The binder covers a surface of the S4 domain-containing protein YaaA, from the Terrabacteria group, made up of the N-terminal strand, the loop after it and the face of a neighbouring helix. An exposed phenylalanine lies among lysine, arginine and glutamine side chains there. Nothing below was measured: all structures and effects on binding are computed predictions.

Target sequence: MKEIRIKTEYITLGQFLKFISIIGSGSDAKLFLENEEVYVNDEKEDRRGRKLYPNYIIRVLDEEYKVV

Starting binder sequence: SPEEEAEAIEAEEEQDIADDIVVISNLAYNAVEAIENAGKSSPATTIAKVTEFLSKIIRLLINIIIRLLRRRLRRLLRRLLQ

This is the structural model for those sequences.
């Protein structure tokens, strides 16, 4: 499990996907979420604006990430 | 309408720039700890982490610059075509 440390109160799912270099733009976030299953705390999430707080678990492309 | 479409494109570009700034800030914050931890392992691991961080930052900065230039050109073209 990879840990993603944030300085801000939260990051959005779209920002997270940019952070891990899966996407390059907001339009790519929409397309990615339409075509790939992303889970936030074991719930499927398709909104790029979903806020991710510390201790959240994100599963994407067979990898798990924890916001810290 | 062409005006509404142009405004939507500019709003998306502004959101992308704002998002990139947040991402850069958090990458820098993350990199300090990641590089410190890599230094505990080896110099090669440290170099790899620094290189990875710089590559991500440079890519995001280039994207921001490209978006700003495209916005500037679009605004200039609209003035010339009026």
């Amino acid at each position: 499990m990879k840990e993603i440390r944030i300085k801000t109160e939260y990051i959005t799912l779209g920002q997270f996907l940019k952070f891990i270099s899966i996407i390059g733009s907001g339009s790519d976030a929409k397309l990615f979420l339409e075509n790939e299953e992303v889970y936030v705390n074991d719930e499927k999430e398709d909104r790029r604006g979903r806020k991710l707080y510390p201790n959240y678990i994100i599963r994407v492309l067979d990898e798990e990430y924890k916001v810290v | 309408s062409p005006e509404e479409e142009a405004e939507a494109i500019e709003a998306e570009e502004e959101q992308d720039i704002a998002d990139d700034i947040v991402v850069i800030s958090n990458l820098a914050y993350n990199a300090v700890e990641a590089i410190e931890n890599a230094g505990k392992s080896s110099p090669a691991t440290t170099i790899a982490k620094v290189t990875e961080f710089l590559s991500k930052i440079i890519r995001l900065l280039i994207n921001i610059i490209i978006r700003l230039l495209r916005r500037r050109l679009r605004r200039l073209l609209r003035r010339l075509l009026q």

The 82-residue binder lays its first helix along this surface. At one end, its Glu12, Asp16, Asp19 and Asp20 make polar contacts with target Ser27, Gly26, Gln15 and Lys18. In the middle, binder Val22 rests on Gln15, while Val23, Asn26, Leu27 and Asn30 gather around target Phe19. At the other end, binder Tyr29 lies along target residues 5 to 7, and Glu33 pairs with target Arg5.

All substitutions are in the binder. Each mutant is made from, and ranked against, the template: the best design so far, initially the starting sequence.

## Mutant 1: positions 20 and 22

With Asp20→Val and Val22→Ala, the design ranks far lower. In the template, Asp20 forms a salt bridge with target Lys18 and Val22 packs against target Gln15. The mutant cannot be placed on the target with confidence. Valine carries no charge and alanine offers less surface, so either loss could be responsible.

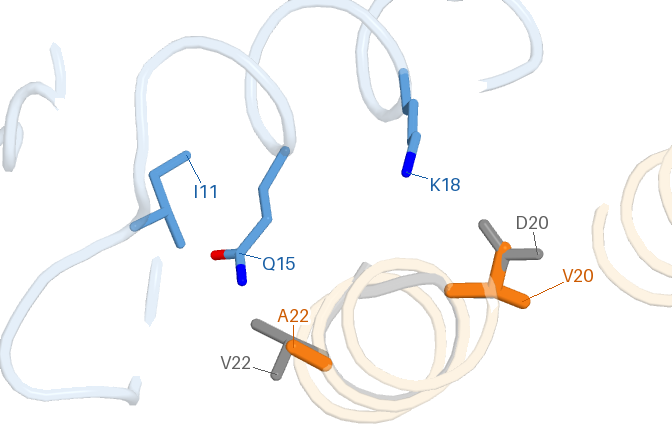
Asp20→Val and Val22→Ala near target Ile11, Gln15 and Lys18, with old side chains in gray, new ones in orange and target residues in blue. The close-ups each come from a single predicted structure, whose polar contacts are dashed; the text follows the consensus of the predictions, so the two can differ.

## Mutant 2: positions 63 and 67

Asn63→Leu and Arg67→Ser leave the rank essentially unchanged. On the binder's second helix, Asn63 and Arg67 only graze target Gly24 and Ser25, respectively. Leucine settles against Gly24, while serine makes no lasting contact. This edge of the interface appears to matter little, and the template is retained.

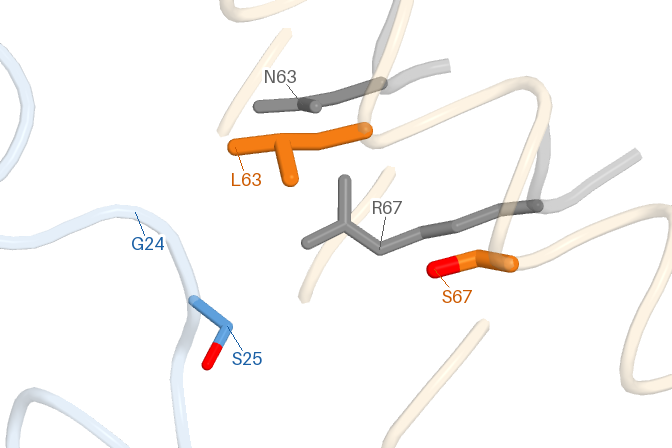
Asn63→Leu and Arg67→Ser beside target Gly24 and Ser25.

## Mutant 3: positions 25 and 32

The mutant carrying Ser25→Gly and Val32→Thr ranks higher. Neither original residue, both in the first helix, holds a contact with the target. Gly25 now brushes target Lys7, and Thr32 remains out of contact. Removing a side chain might let the helix sit closer, but glycine usually destabilizes helices, and the contacts do not explain the gain. Both substitutions enter the template.

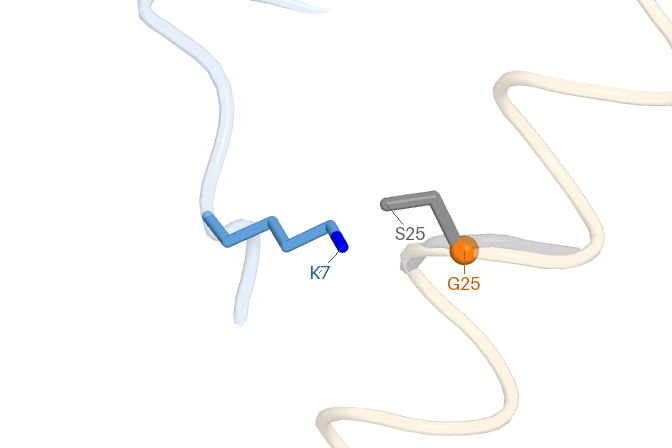
Ser25→Gly next to target Lys7.

## Mutant 4: positions 19 and 33

Asp19→His with Glu33→Asp ranks much lower. Asp19 packs against and hydrogen-bonds to target Gln15, and Glu33 forms a salt bridge with target Arg5; the mutant has no reliable binding pose. A histidine ring may fit poorly beside Gln15, and aspartate keeps the charge at position 33 with less reach, but the two effects cannot be separated.

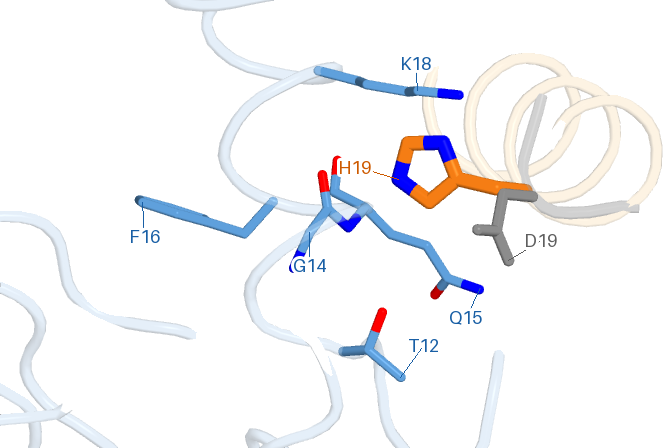
Asp19→His near target Gly14, Gln15 and Lys18, with the mutant laid onto the template's pose.

## Mutant 5: positions 23 and 30

Val23→Ile and Asn30→Asp produce a large fall in rank. Val23 nestles among target Gln15, Lys18 and Phe19, while Asn30 lies against target Arg5 and Phe19 and hydrogen-bonds to the Arg5 backbone. The mutant's placement is uncertain. Isoleucine may overfill a snug site, and aspartate, lacking the amide NH₂, cannot donate a hydrogen bond as asparagine can.

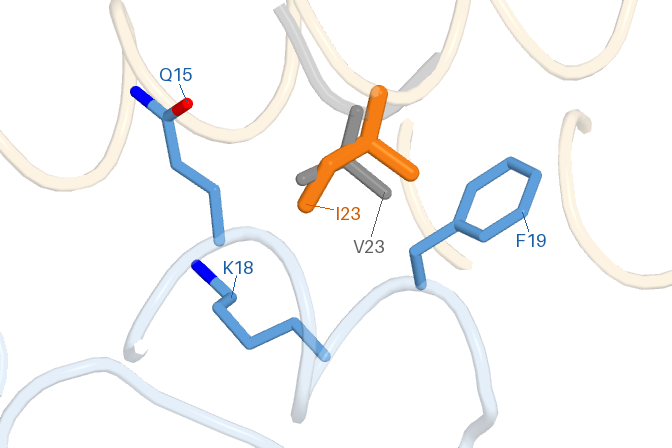
Val23→Ile among target Gln15, Lys18 and Phe19.

## Mutant 6: positions 26 and 27

Combining Asn26→Gln with Leu27→Thr ranks far below the template. Gln26 keeps asparagine's contacts with target Ile6, Phe19 and the Lys7 backbone, and adds Ile11 and a hydrogen bond to Thr8. Thr27, however, scarcely reaches Phe19, which leucine packed against. Binder Asn30 also loses its packing on target Arg5, and Glu33 its salt bridge. New contacts evidently need not compensate for disturbed ones.

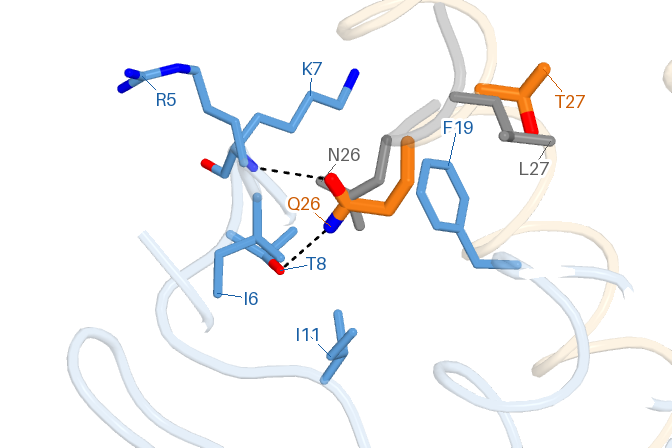
Asn26→Gln and Leu27→Thr near target Ile6, Lys7, Thr8, Ile11 and Phe19.

## Mutant 7: positions 27 and 59

Leu27→Val together with Arg59→Glu ranks lower. Valine still packs against target Phe19, though it has less nonpolar surface than leucine. On the second helix, Arg59 only skims target Ser21, whereas Glu59 rests against target Ser25. Binder Lys56 gains hydrogen bonds to target Ser21 and the Lys18 backbone. The cost could lie in the smaller side chain or in the charge reversal.

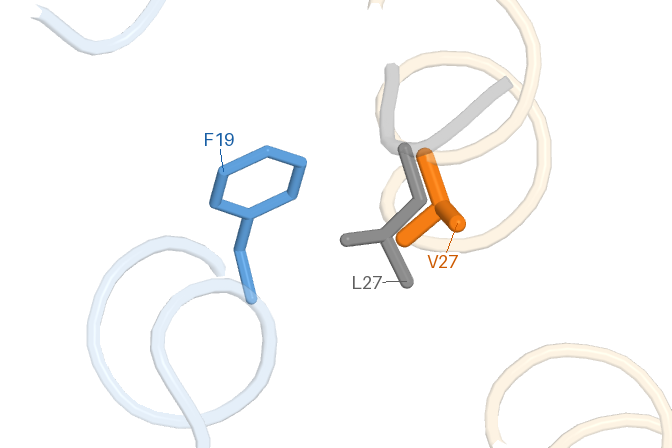
Leu27→Val against target Phe19.

## Mutant 8: positions 13 and 69

Glu13→Asp and Leu69→Arg make no appreciable difference to the rank. Neither position, in the first and second helix respectively, engages the target before or after substitution, which probably explains the tolerance. The template stays as it is.

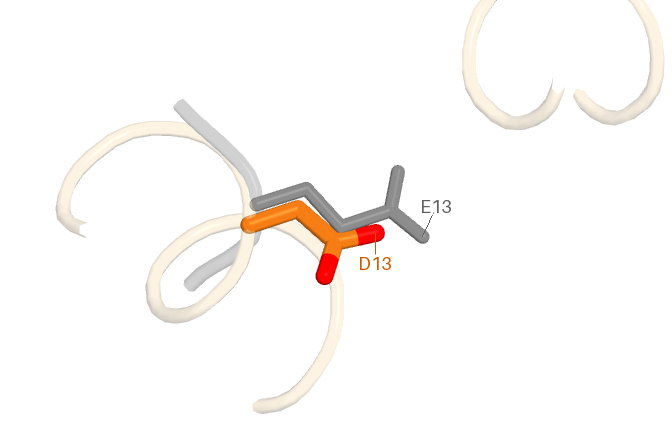
Glu13→Asp, with no target residue close enough to be drawn.

## Mutant 9: positions 30 and 56

After Asn30→Ser and Lys56→Glu, the design ranks about level with the template. Serine gives up asparagine's packing on target Arg5 and Phe19 but keeps the hydrogen bond to the Arg5 backbone. Glu56 hydrogen-bonds to target Ser21, which lysine only approached. The backbone bond may thus matter more than bulk at position 30. Neither substitution is kept.

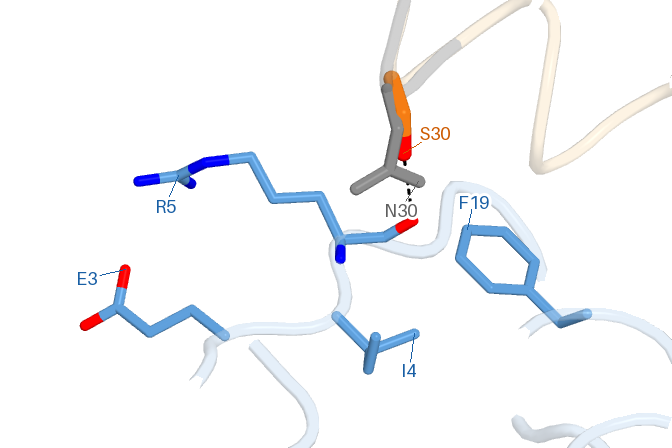
Asn30→Ser beside target Ile4, Arg5 and Phe19.

## Mutant 10: positions 12 and 19

Glu12→Lys and Asp19→Thr rank far lower as a pair. In the current template, Glu12 forms a salt bridge with target Arg48; lysine, which shares arginine's charge, hydrogen-bonds to target Ser27 instead. Thr19 still packs against target Gln15 but loses the hydrogen bond. Both substitutions also remove negative charge facing a basic surface, a plausible further cost.

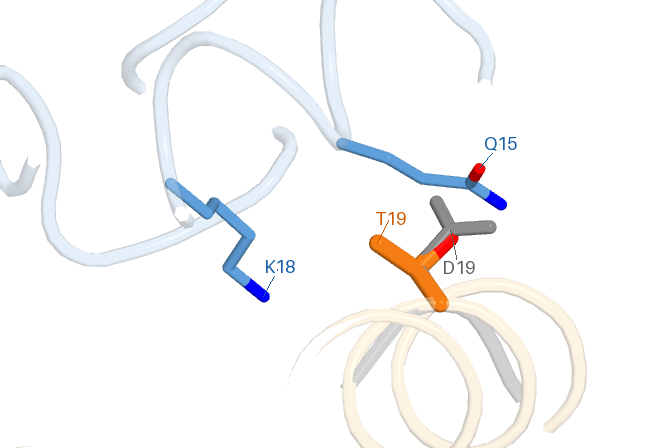
Asp19→Thr near target Gln15 and Lys18.

## Mutant 11: positions 23 and 27

The rank drops steeply with Val23→Ala and Leu27→Lys. Both original side chains cover target Phe19, with Val23 also meeting Gln15 and Lys18, and no dependable pose emerges for the mutant. Alanine would leave a gap and lysine would bring a charge beside the aromatic ring, so the hydrophobic centre is probably compromised.

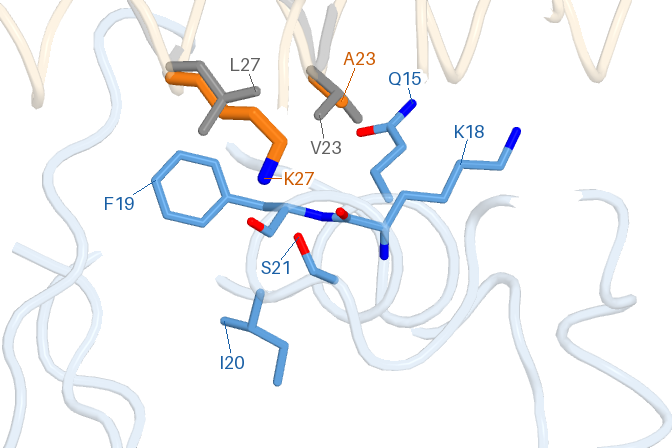
Val23→Ala and Leu27→Lys near target Gln15, Lys18 and Phe19, with the mutant laid onto the template's pose.

## Mutant 12: positions 19 and 26

Asp19→Thr, now paired with Asn26→Asp, ranks much lower. Threonine again lacks the hydrogen bond to target Gln15, and binder Glu33 loses its salt bridge. Asp26 preserves asparagine's contacts with target Ile6, Phe19 and the Lys7 backbone, although it puts a charge against nonpolar groups. The loss shared with mutant 10 casts suspicion on Thr19 without clearing Asp26.

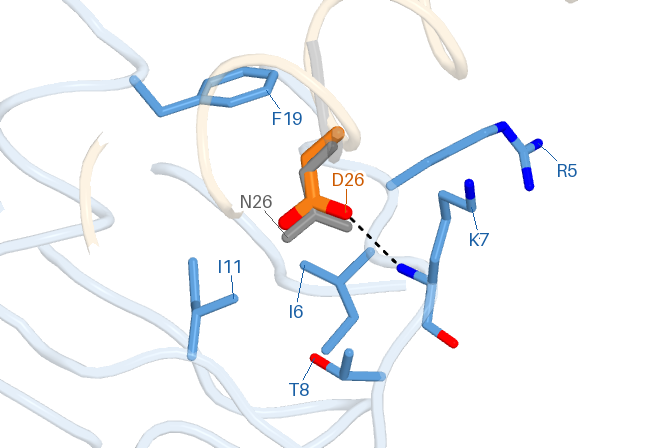
Asn26→Asp among target Ile6, Lys7, Thr8 and Phe19.

## Mutant 13: positions 30 and 33

Asn30→Gln and Glu33→Gln leave the design ranked much as before. Gln30 retains the hydrogen bond to the target Arg5 backbone and extends its packing to Ile4. Gln33 lies against Arg5 without a salt bridge. That charge pair therefore seems dispensable, which in hindsight points towards His19 in mutant 4. The template is unchanged.

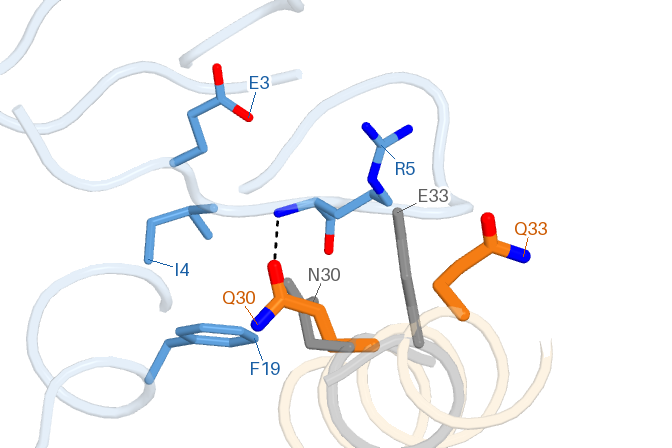
Asn30→Gln and Glu33→Gln along target Ile4, Arg5 and Phe19.

## Mutant 14: positions 20 and 26

With Asp20→Ser and Asn26→Arg, the mutant ranks far lower. Its position on the target is too uncertain to assign contacts. Serine cannot replace the salt bridge to target Lys18, and arginine may be too long for the site asparagine occupies between target Ile6 and Phe19. Either could account for the result.

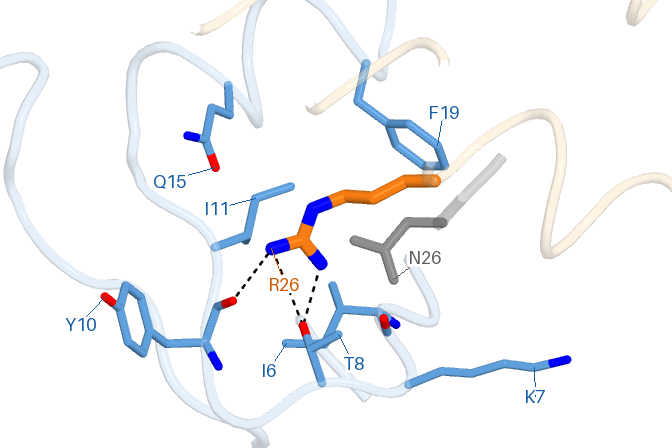
Asn26→Arg near target Ile6, Lys7, Thr8, Ile11 and Phe19.

## Mutant 15: positions 25 and 27

A large decline in rank follows Gly25→Thr and Leu27→Asn. Threonine grazes target Thr8 where glycine grazed Lys7, and Asn27 still meets target Phe19, but with a polar amide. Binder Val23 loses its packing on target Lys18, and Tyr29 on target Arg5 and Ile6. The helix seems less well seated, perhaps through added bulk at 25 or weaker hydrophobic contact at 27.

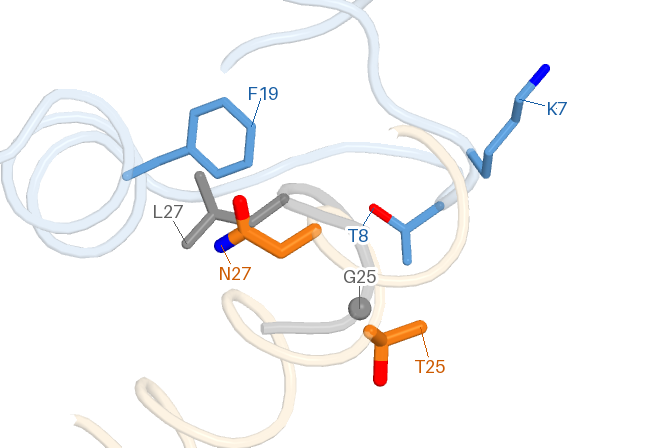
Gly25→Thr and Leu27→Asn near target Lys7, Thr8 and Phe19.

## Mutant 16: positions 20 and 33

Asp20→Tyr with Glu33→Gln ranks far below the template. Tyrosine packs against target Lys18 in place of the salt bridge, and Gln33 hardly reaches target Arg5. Binder Asp19 takes up a salt bridge to Lys18, yet does not rescue the design. Since Gln33 was tolerated in mutant 13, the loss of Asp20 is the likelier cause.

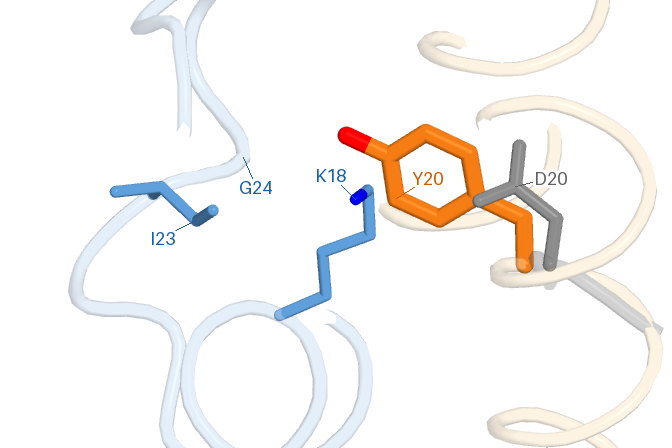
Asp20→Tyr beside target Lys18, Ile23 and Gly24.

## Mutant 17: positions 23 and 30

Val23→Phe and Asn30→Asp lower the rank sharply, and no trustworthy pose is obtained. A phenyl ring may not fit valine's place among target Gln15, Lys18 and Phe19. However, Asp30 also occurs in mutant 5, and alone might explain both results: unlike asparagine, serine and glutamine, it has no side-chain donor for the target Arg5 backbone.

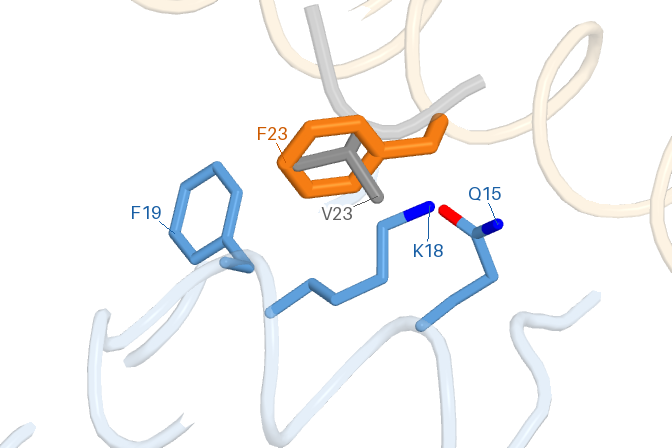
Val23→Phe among target Gln15, Lys18 and Phe19.

## Mutant 18: positions 12 and 59

The Glu12→Phe and Arg59→Glu mutant ranks lower. Phenylalanine trades the salt bridge to target Arg48 for packing against Gly26, Ser27 and Arg48. Glu59 loses arginine's slight contact with target Ser21. Because mutant 7 also carries Glu59 and falls similarly, the charge reversal may contribute to both, leaving the cost of Phe12 unresolved.

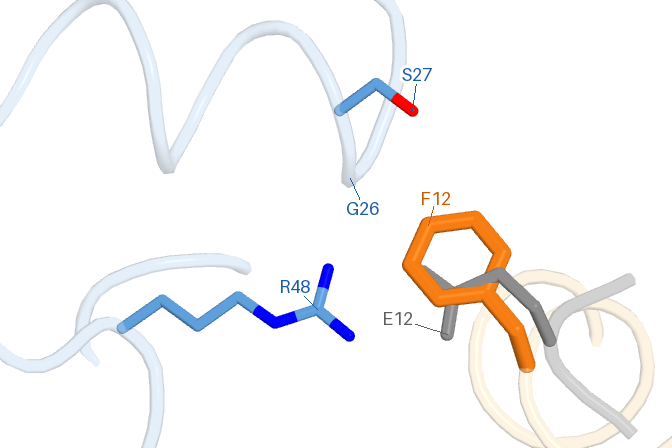
Glu12→Phe against target Gly26, Ser27 and Arg48.

## Mutant 19: positions 6 and 36

With Ala6→Leu and Glu36→Lys, the design ranks far higher. Neither first-helix position has a stable target contact before or after. Elsewhere, the binder's Asp16 backbone gains a hydrogen bond to target Lys18, Lys56 gains one to the target Phe19 backbone, and Glu33 exchanges its salt bridge for packing on target Arg5. These shifts also occur in mutants that did not improve, so they do not explain the gain. An effect on the binder's own fold or charge distribution is possible. Both substitutions are kept.

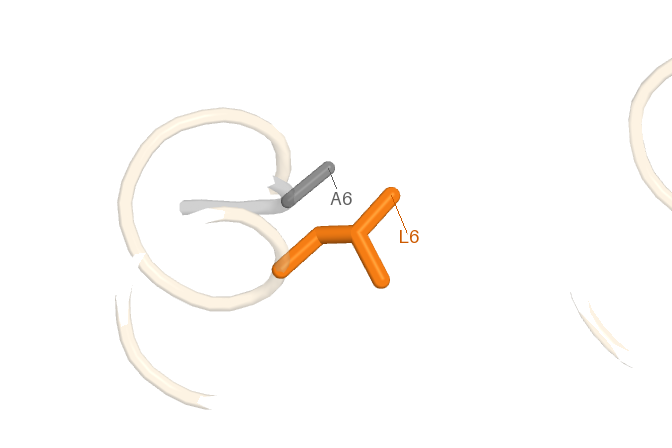
Ala6→Leu, with no target residue close enough to be drawn.

## The resulting design

Mutant 19 is the best design overall. It carries Ala6→Leu, Ser25→Gly, Val32→Thr and Glu36→Lys, ranks far higher than the starting binder, and has a confidently predicted interface.

Final binder sequence: SPEEELEAIEAEEEQDIADDIVVIGNLAYNATEAIKNAGKSSPATTIAKVTEFLSKIIRLLINIIIRLLRRRLRRLLRRLLQ

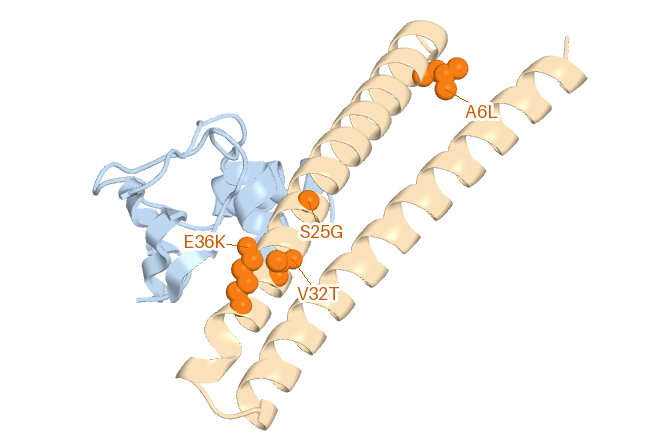
The whole final complex, with the target in pale blue, the binder in pale orange and side chains that differ from the start as orange spheres.

Because substitutions came in pairs, preferences at single positions remain inferences. The predictions favor a hydrophobic centre over target Phe19, formed by binder Val23 and Leu27; every mutant that resized these residues or made them polar ranks lower. Beside them, the favored arrangement has Asn26 against target Ile6 and the Lys7 backbone, and a neutral hydrogen-bond donor at position 30 for the Arg5 backbone, whether asparagine, serine or glutamine. Val22 and Tyr29 add packing, although the first was changed only alongside Asp20 and the second never.

The predictions also favor acidic side chains along the early part of the first helix: Asp19 for target Gln15, Asp20 and the untested Asp16 for Lys18, and, less certainly, Glu12 for Arg48. The salt bridge from position 33 to target Arg5 appears optional. Changes best avoided include removing the aspartates at 19 and 20, placing a charge at 26, 27 or 30, and probably making position 59 acidic. For this target, the computed rankings favor keeping the central contacts intact and seeking gains at positions with little or no direct contact.